# Design review: a nanobody against the G domain of bovine mitochondrial elongation factor Tu

Target G domain: KPHVNVGTIGHVDHGKTTLTAAITKILAEGGGAKFKKYEEIDNAPEERARGITINAAHVEYSTAARHYAHTDCPGHADYVKNMITGTAPLDGCILVVAANDGPMPQTREHLLLARQIGVEHVVVYVNKADAVQDSEMVELVELEIRELLTEFGYKGEETPIIVGSALCALEQRDPELGLKSVQKLLDAVDTYIPVPT

Starting nanobody: DVQLVESGGGLVQAGGSLRLSCAASGFTFDTRIMYWGRQAPGKGREWVSGIAVRSGRAAYASSVKGRFTISRDNAKNTLYLQMNNLKPEDTALYYCAKKTYDEGARWYWGQGTQVTVSS

Predicted starting complex, target first:
């Protein structure tokens, strides 16, 4: 299987770590990953000893087509350090945006840095869709995301955007927003992010 | 600095139409998304519509879809909301807004223009 490096990016509290846990849970049932609970992802002892919230969480998982090394940096400072050092060069990113907030300052900053270091492919997960009262708010968030991607030179109109709830996936409720959304995300990552050459 | 000034509100009978305008200054109108929102008496704010100023793509709340049309004139730095087939529940203070990312996510709001729909 090809090896692909991916990372989650986006504003703090938009659910990057929750999504990472959901991915590992879903793929663990097929033997493609070891499920990691949210606390296991966020609580690496070495990273606490350095006085920052988890320097980076590294998980590995496989779909039928690919093997992934996935970096999750919950904090903005950790993301900047990881990207600048080049210790985990990324073939693509998963941008996480909470439906109830839309893009936030770190959303923009993370996209800018990803573009600057040469990440050419981004897949978007619009998280926390179970928390919005008006589904048309999601449509406005998608419009905002596509314009933001275009501003930074990504192909905003062609970028896969999946709407769901990583929490619903972890808690095995509302399959359309939960499990099925994460499956759609994995399909998009398999097809949109190229294998490195 | 950023200024948003709404006009065009008034009293209209149910089934009627109004066209709202939002004159914008202090920023380049052609960059991102401009929004219309409203606040009915005793209720919270709700979003009505948004438009990607460059492309002209628009989104609408379900309560107004098919009746309201958002548009803009980039040369005049002006945002519009055409409101047709107005209903009493459309009675609200209508305001335009923009979001900025420069120093955190901030919303800039106009003062609003009152729309009152009588039955």
């Amino acid at each position: 299987k090809p090896h692909v490096n991916v990372g989650t990016i986006g504003h703090v509290d938009h659910g990057k770590t929750t999504l990472t846990a959901a991915i590992t849970k879903i793929l663990a049932e097929g033997g493609g990953a070891k499920f990691k609970k949210y606390e296991e992802i966020d609580n690496a002892p070495e990273e606490r000893a350095r006085g920052i919230t988890i320097n980076a969480a590294h998980v590995e998982y496989s779909t039928a087509a690919r093997h992934y090394a996935h970096t999750d940096c919950p904090g903005h400072a950790d993301y900047v350090k990881n990207m600048i050092t080049g210790t985990a060069p990324l073939d693509g990113c998963i941008l996480v945006v909470a439906a109830n907030d839309g893009p936030m300052p770190q959303t923009r900053e993370h996209l800018l840095l990803a573009r600057q270091i040469g990440v050419e492919h981004v897949v978007v997960y619009v998280n926390k869709a179970d928390a919005v009262q008006d589904s048309e708010m999601v449509e406005l968030v998608e419009l905002e995301i596509r314009e933001l991607l275009t501003e930074f030179g990504y192909k905003g109109e062609e970028t896969p955007i999946i709407v769901g709830s990583a929490l619903c996936a972890l808690e095995q409720r509302d399959p359309e927003l939960g499990l099925k959304s994460v499956q759609k995300l994995l399909d998009a990552v398999d097809t949109y992010i190229p294998v490195p050459t | 600095d950023v200024q948003l000034v709404e006009s065009g509100g008034g009293l209209v009978q149910a089934g009627g139409s109004l066209r709202l305008s939002c004159a914008a200054s202090g920023f380049t109108f052609d960059t991102r998304i401009m929004y219309w929102g409203r606040q009915a008496p005793g209720k919270g704010r709700e979003w009505v519509s948004g438009i990607a100023v460059r492309s002209g793509r628009a989104a609408y709340a379900s309560s107004v879809k098919g009746r309201f049309t958002i548009s803009r004139d980039n040369a005049k730095n002006t945002l519009y909301l055409q409101m047709n087939n107005l209903k009493p529940e459309d009675t609200a203070l209508y305001y335009c807004a923009k979001k900025t990312y420069d120093e955190g996510a901030r919303w800039y709001w106009g003062q609003g223009t009152q729309v009152t729909v009588s039955s």

The site combines a largely acidic helical face on the target, running from Glu136 to Glu151 and exposing Met137, Leu140 and Leu143, with a neighboring patch around Pro103, Met104 and Arg108. The nanobody's CDR1, CDR2 and framework cover the helix, while CDR3 reaches across to the patch. Numbering is sequential along each chain and follows no antibody scheme.

All structures and binding outcomes here are computed, not measured. Each candidate alters the current lead, initially the starting nanobody, and is compared with it. Residues belong to the binder unless identified as the target's.

## 1. Position 33

Alanine in place of Ile33 is predicted to be unfavorable for binding. In CDR1, isoleucine rests against target Leu143, Glu144 and Glu147, whereas alanine reaches only the last, and the binder shifts. New polar contacts from Arg32 and Tyr35 apparently fail to repay the lost packing in this background.

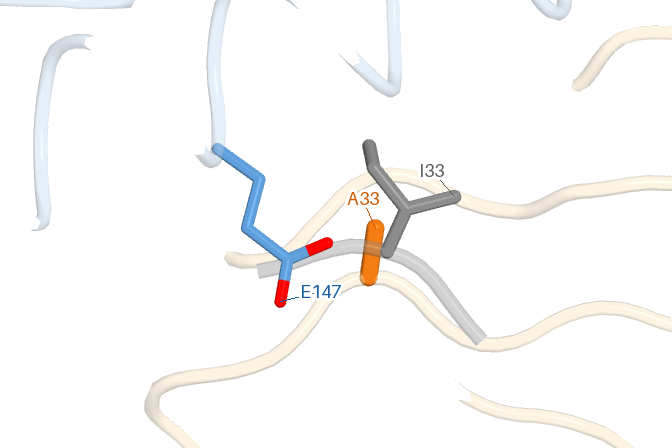
Ile33 (old side chain, gray) overlaid on the new pose with alanine (orange), beside target Glu147 (blue). Dashes in these pictures mark polar contacts in a single prediction; the discussion ignores those that don't recur across predictions.

## 2. Position 99

With histidine in place of Lys99, the modeled complex seems more loosely bound. This CDR3 lysine forms a salt bridge with target Glu144 and a hydrogen bond to the backbone of target Pro103. Histidine, shorter and mostly uncharged, manages only a hydrogen bond to the glutamate, suggesting that reach and charge matter.

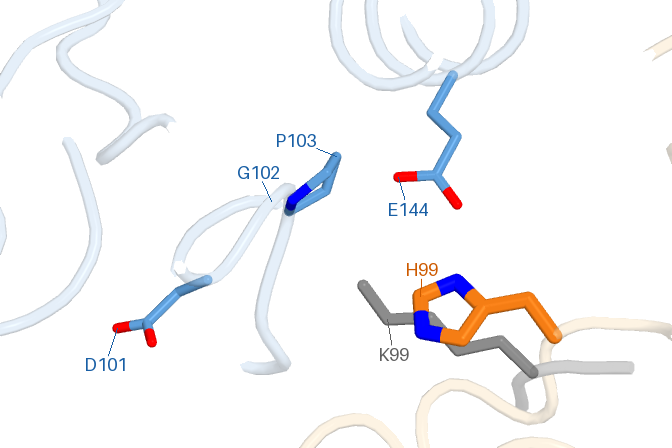
Histidine in place of Lys99, with target Pro103 and Glu144.

## 3. Positions 32, 50, 52 and 105

The computed call for asparagine in place of Arg32, proline in place of Gly50, lysine in place of Ala52 and isoleucine in place of Ala105 is a large loss. Originally, Arg32 pairs with target Glu151, Gly50 and Ala52 face the helix, and Ala105 meets target Met104. The candidate cannot be placed reliably on the target, and no single substitution can be blamed.

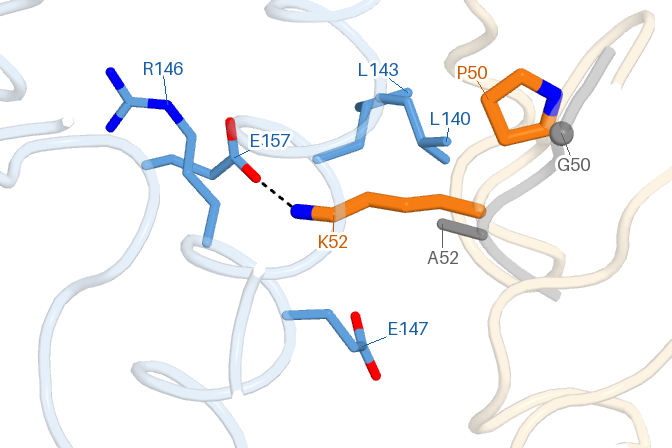
Lysine in place of Ala52 and proline in place of Gly50, with target Leu140, Leu143 and Glu147.

## 4. Position 33

Threonine in place of Ile33 is unfavorable for predicted binding. It loses target Leu143 and only grazes target Glu144 and Glu147. Although branched like isoleucine, it is smaller and more polar, and probably fills this space less well.

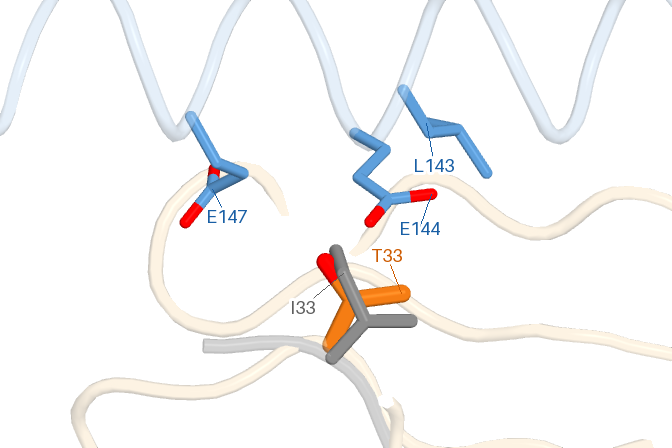
Threonine in place of Ile33, with target Leu143, Glu144 and Glu147.

## 5. Position 104

With methionine in place of Gly104, the modeled complex seems about as tightly bound. The CDR3 glycine brushes target Pro105, and methionine finds no lasting partner, so its hydrophobic surface appears unused. The starting nanobody remains the lead.

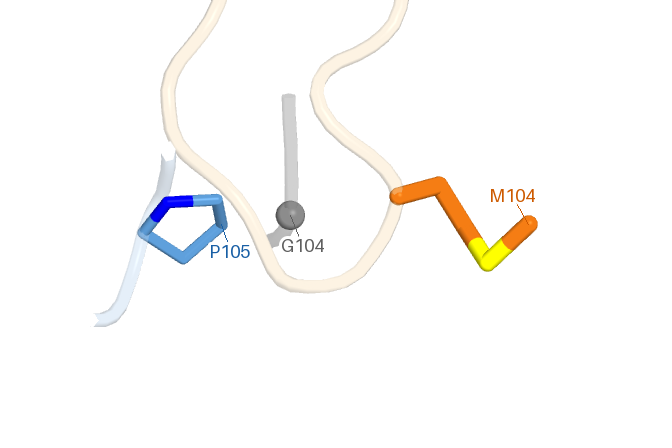
Methionine in place of Gly104, with target Pro105.

## 6. Positions 28, 32, 54 and 104

The computed call for asparagine in place of Thr28, leucine in place of Arg32, aspartate in place of Arg54 and glutamate in place of Gly104 is essentially no change. Position 32 sheds both a salt bridge to target Glu151 and a possible repulsion from target Arg108. Asp54 brings negative charge near target Glu147, while Val53 gains contacts with that glutamate. These effects may cancel, and none of the substitutions is kept.

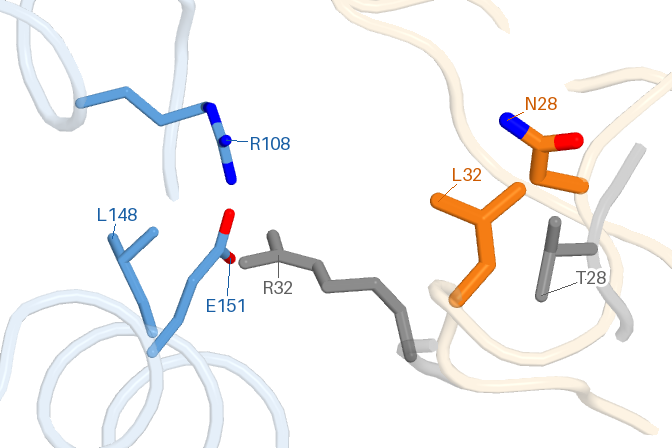
Leucine in place of Arg32 and asparagine in place of Thr28, with target Arg108, Leu148 and Glu151.

## 7. Position 106

Threonine in place of Arg106 is predicted to be slightly favorable for binding. Neither residue holds a contact from this CDR3 position, so the benefit may be indirect: Tyr101 now meets target Met104 and Pro105, and Ala61 meets target Met137. This candidate becomes the current lead.

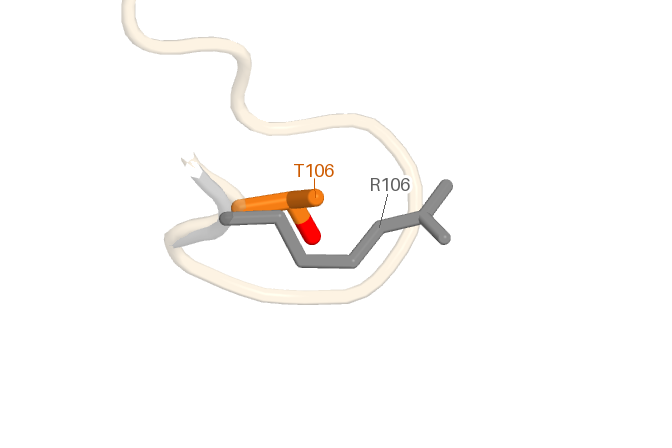
Threonine in place of Arg106, with no target residue nearby.

## 8. Positions 35, 52, 55 and 105

With leucine in place of Tyr35, lysine in place of Ala52, asparagine in place of Ser55 and tyrosine in place of Ala105, the modeled complex seems more loosely bound. Lys52 gains salt bridges to target Glu147 and Glu157, and Tyr105 spreads over target Met104, Pro105 and Arg108. However, the pose moves, and leucine cannot make Tyr35's hydrogen bond to target Glu144. That loss may contribute, though it is not isolated.

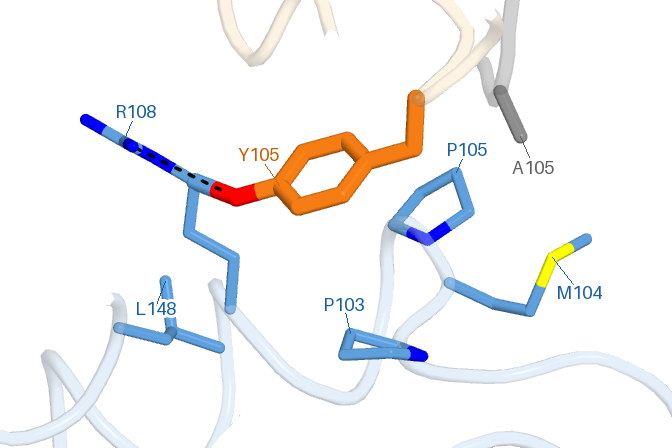
Tyrosine in place of Ala105, with target Met104, Pro105 and Arg108.

## 9. Position 34

The computed call for glutamate in place of Met34 is a loss. Neither residue engages the target, but Ile33 loses target Leu143 and Tyr35 loses its hydrogen bond to target Glu144. This position usually points into a nanobody's core, where a charge could unsettle CDR1.

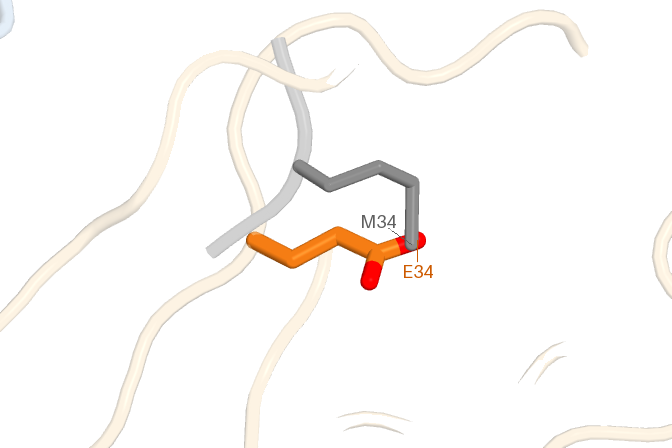
Glutamate in place of Met34, with no target residue nearby.

## 10. Position 54

Histidine in place of Arg54 is favorable for predicted binding. The CDR2 arginine only skims target Glu147 and Thr150, so little is surrendered when histidine makes no stable contact. The gain may come from new packing of Trp47 against target Met137 and Leu140, and of Ala52 against target Leu143. His54 is carried forward.

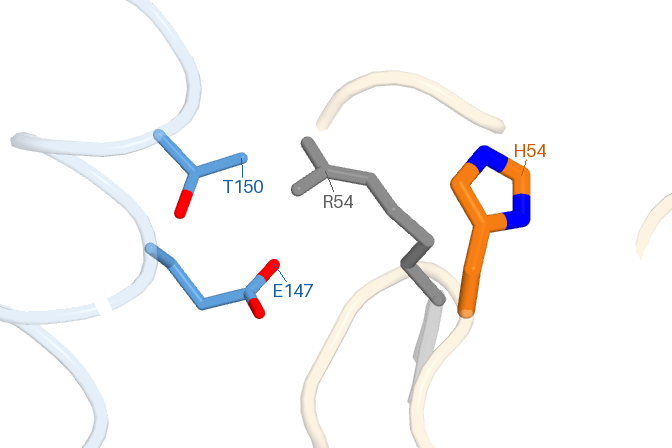
Histidine in place of Arg54, with target Glu147 and Thr150.

## 11. Position 101

With tryptophan in place of Tyr101, the modeled complex seems slightly more loosely bound. The larger CDR3 ring keeps target Met104, Pro105 and Arg108 and adds target Pro103. Meanwhile Ile33 and Ala52 lose target Leu143, so covering more of the patch may cost packing on the helix.

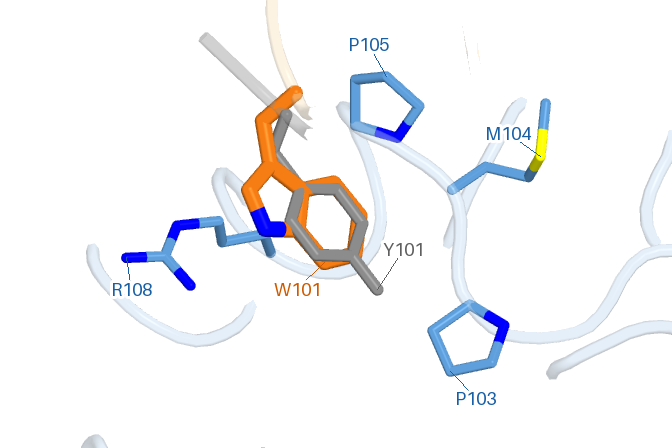
Tryptophan in place of Tyr101, with target Pro103, Met104, Pro105 and Arg108.

## 12. Position 32

The computed call for lysine in place of Arg32 is a gain. In the current lead, arginine has only a marginal contact with target Glu151. Lysine keeps the charge without a regular partner, so the contacts do not explain the improvement. Lys32 joins the lead.

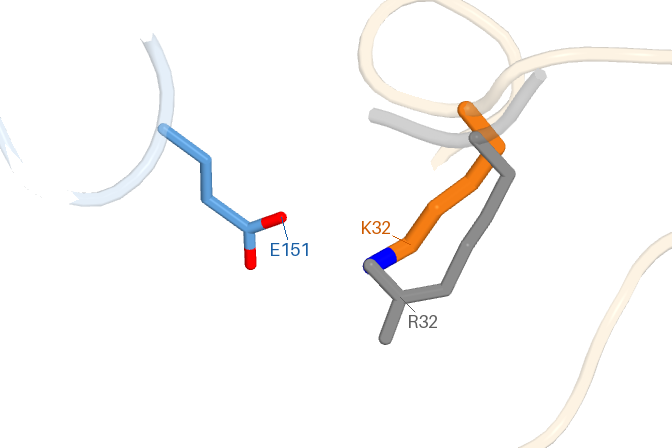
Lysine in place of Arg32, with target Glu151.

## 13. Position 33

Alanine in place of Ile33 is predicted to be neutral for binding in this background. Isoleucine's packing on the helix gives way to a backbone hydrogen bond with target Glu147, which also forms a salt bridge with Lys32. The contrast with candidate 1 suggests that the cost of alanine depends on the surrounding sequence. The lead is unchanged.

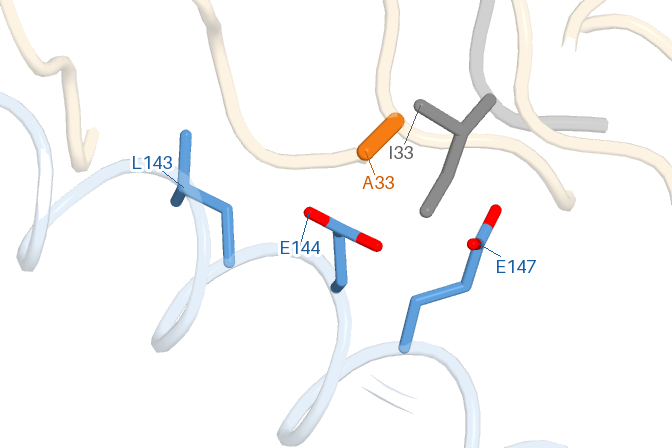
Alanine in place of Ile33, with target Leu143, Glu144 and Glu147.

## 14. Position 55

With glycine in place of Ser55, the modeled complex seems about as tightly bound. This CDR2 serine scarcely reaches target Glu147 and glycine holds no contact, so the hydroxyl appears dispensable. The lead keeps serine.

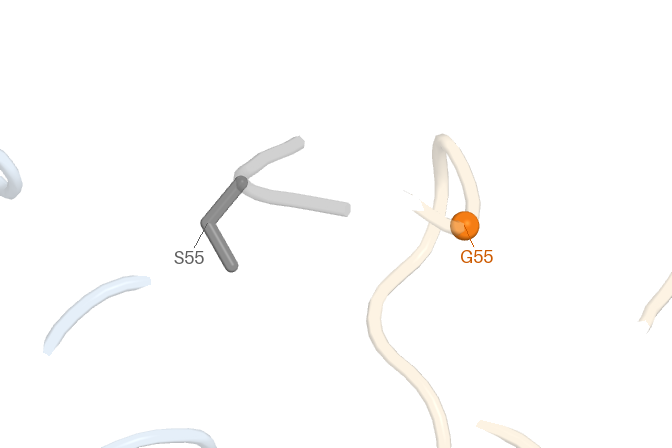
Glycine in place of Ser55, with the old binder overlaid on the new pose and no target residue nearby.

## 15. Positions 53, 54, 57 and 106

The computed call for isoleucine in place of Val53, lysine in place of both His54 and Arg57, and arginine in place of Thr106 is a loss. Lys57 preserves the salt bridge to target Glu157, but position 53 loses its backbone hydrogen bond to target Glu147, which Lys54 only grazes. Restoring long cations at 54 and 106 may undo earlier gains, though the effects cannot be separated.

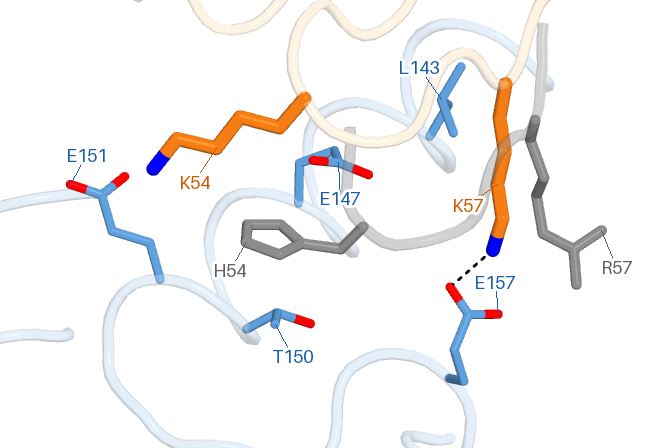
Lysines in place of Arg57 and His54, with target Leu143, Glu147 and Glu157.

## 16. Position 104

Glutamate in place of Gly104 is neutral for predicted binding. Neither residue settles against the target. As with methionine, this part of CDR3 seems to tolerate a side chain without using it, and glycine stays.

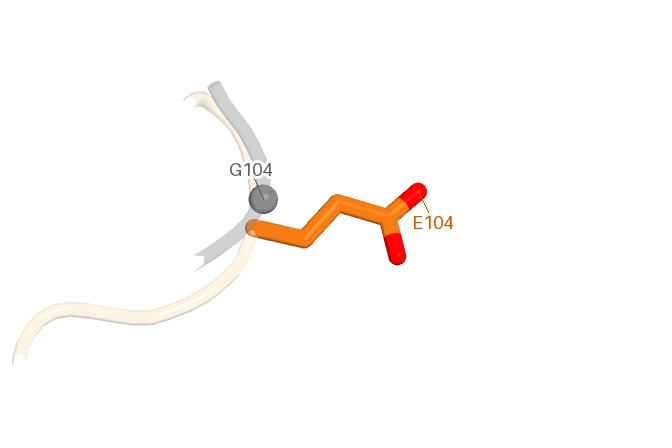
Glutamate in place of Gly104, with no target residue nearby.

## 17. Position 54

With threonine in place of His54, the modeled complex seems about as tightly bound. Histidine has no lasting contact and threonine merely brushes target Glu147, consistent with a peripheral position. The current lead stands.

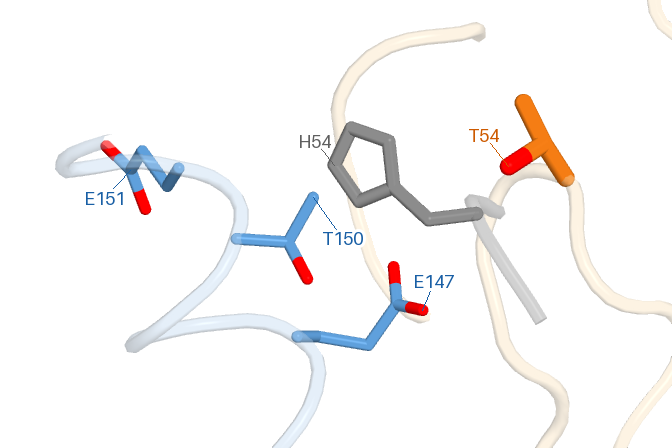
Threonine in place of His54, with target Glu147, Thr150 and Glu151.

## 18. Positions 33, 53, 54 and 100

The computed call for alanine in place of Ile33, proline in place of Val53, aspartate in place of His54 and valine in place of Thr100 is a gain. Target Glu147 loses its hydrogen bond to the backbone at 53 but gains one with the Ala33 backbone, plus a salt bridge with Lys32. Tyr35 takes over target Leu143 from isoleucine.

Pro53, Asp54 and Val100 make no persistent contacts. Since alanine alone is neutral, one or more of them probably helps, perhaps by shaping the loops. All four substitutions are kept.

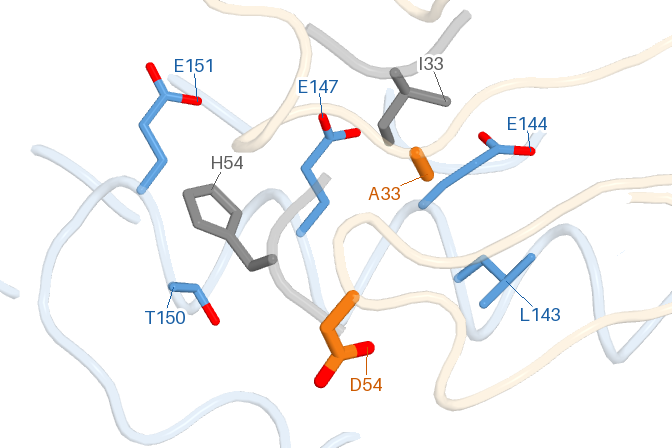
Alanine in place of Ile33 and aspartate in place of His54, with target Leu143, Glu144 and Glu147.

## 19. Positions 35, 59, 101 and 106

Phenylalanine in place of Tyr35, arginine in place of Ala59, tryptophan in place of Tyr101 and histidine in place of Thr106 are together predicted to be unfavorable for binding. Phenylalanine lacks the hydroxyl that bonds to the backbone of target Glu144, and His106 loses target Met104. Arg59 gains a salt bridge to target Glu142 but leaves target Leu140, while tryptophan adds no new partner. Any of these may contribute.

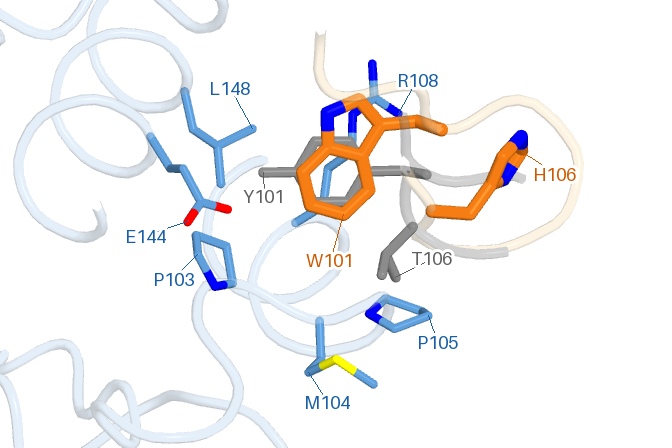
Tryptophan in place of Tyr101 and histidine in place of Thr106, with target Pro103, Met104, Arg108 and Leu148.

## The final lead and what the target wants

Candidate 18 is the best overall: DVQLVESGGGLVQAGGSLRLSCAASGFTFDTKAMYWGRQAPGKGREWVSGIAPDSGRAAYASSVKGRFTISRDNAKNTLYLQMNNLKPEDTALYYCAKKVYDEGATWYWGQGTQVTVSS

It carries Lys32, Ala33, Pro53, Asp54, Val100 and Thr106. Its predicted binding is far better than that of the start, and its interface is modeled with confidence.

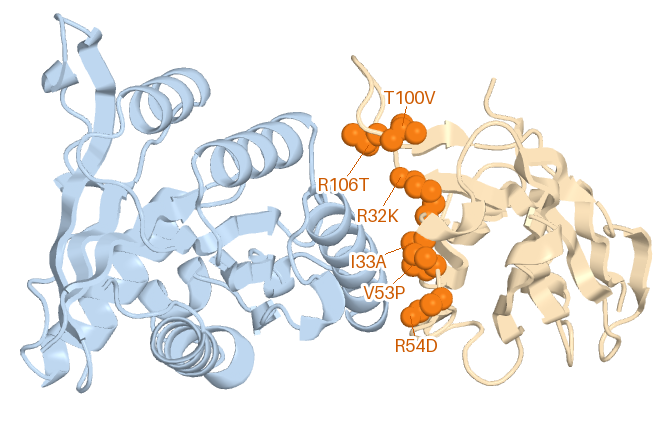
The final complex, with the target pale blue, the binder pale orange and side chains that differ from the start as orange spheres.

The predictions favor positive charges placed to meet the target's glutamates: Lys99 at target Glu144, Lys32 at target Glu147, Arg57 at target Glu157 and Lys65 at target Glu136. Between them, aromatic Tyr35 and Trp47 and small Ala59 and Ala61 cover the target's hydrophobic strip of Met137, Leu140 and Leu143, while Ser62 hydrogen-bonds to target Asp134. Tyr101 covers the patch around target Met104, where tyrosine is slightly preferred to tryptophan. Position 33 can offer either isoleucine's packing or, with suitable accompanying substitutions, alanine's backbone hydrogen bond.

The predictions disfavor histidine at 99, threonine at 33 and glutamate at 34. Combined substitutions also suggest, less firmly, keeping the Tyr35 hydroxyl. Despite the acidic site, positive charge is not favored everywhere: at 54 and 106, where arginine finds no firm partner, shorter side chains fare better.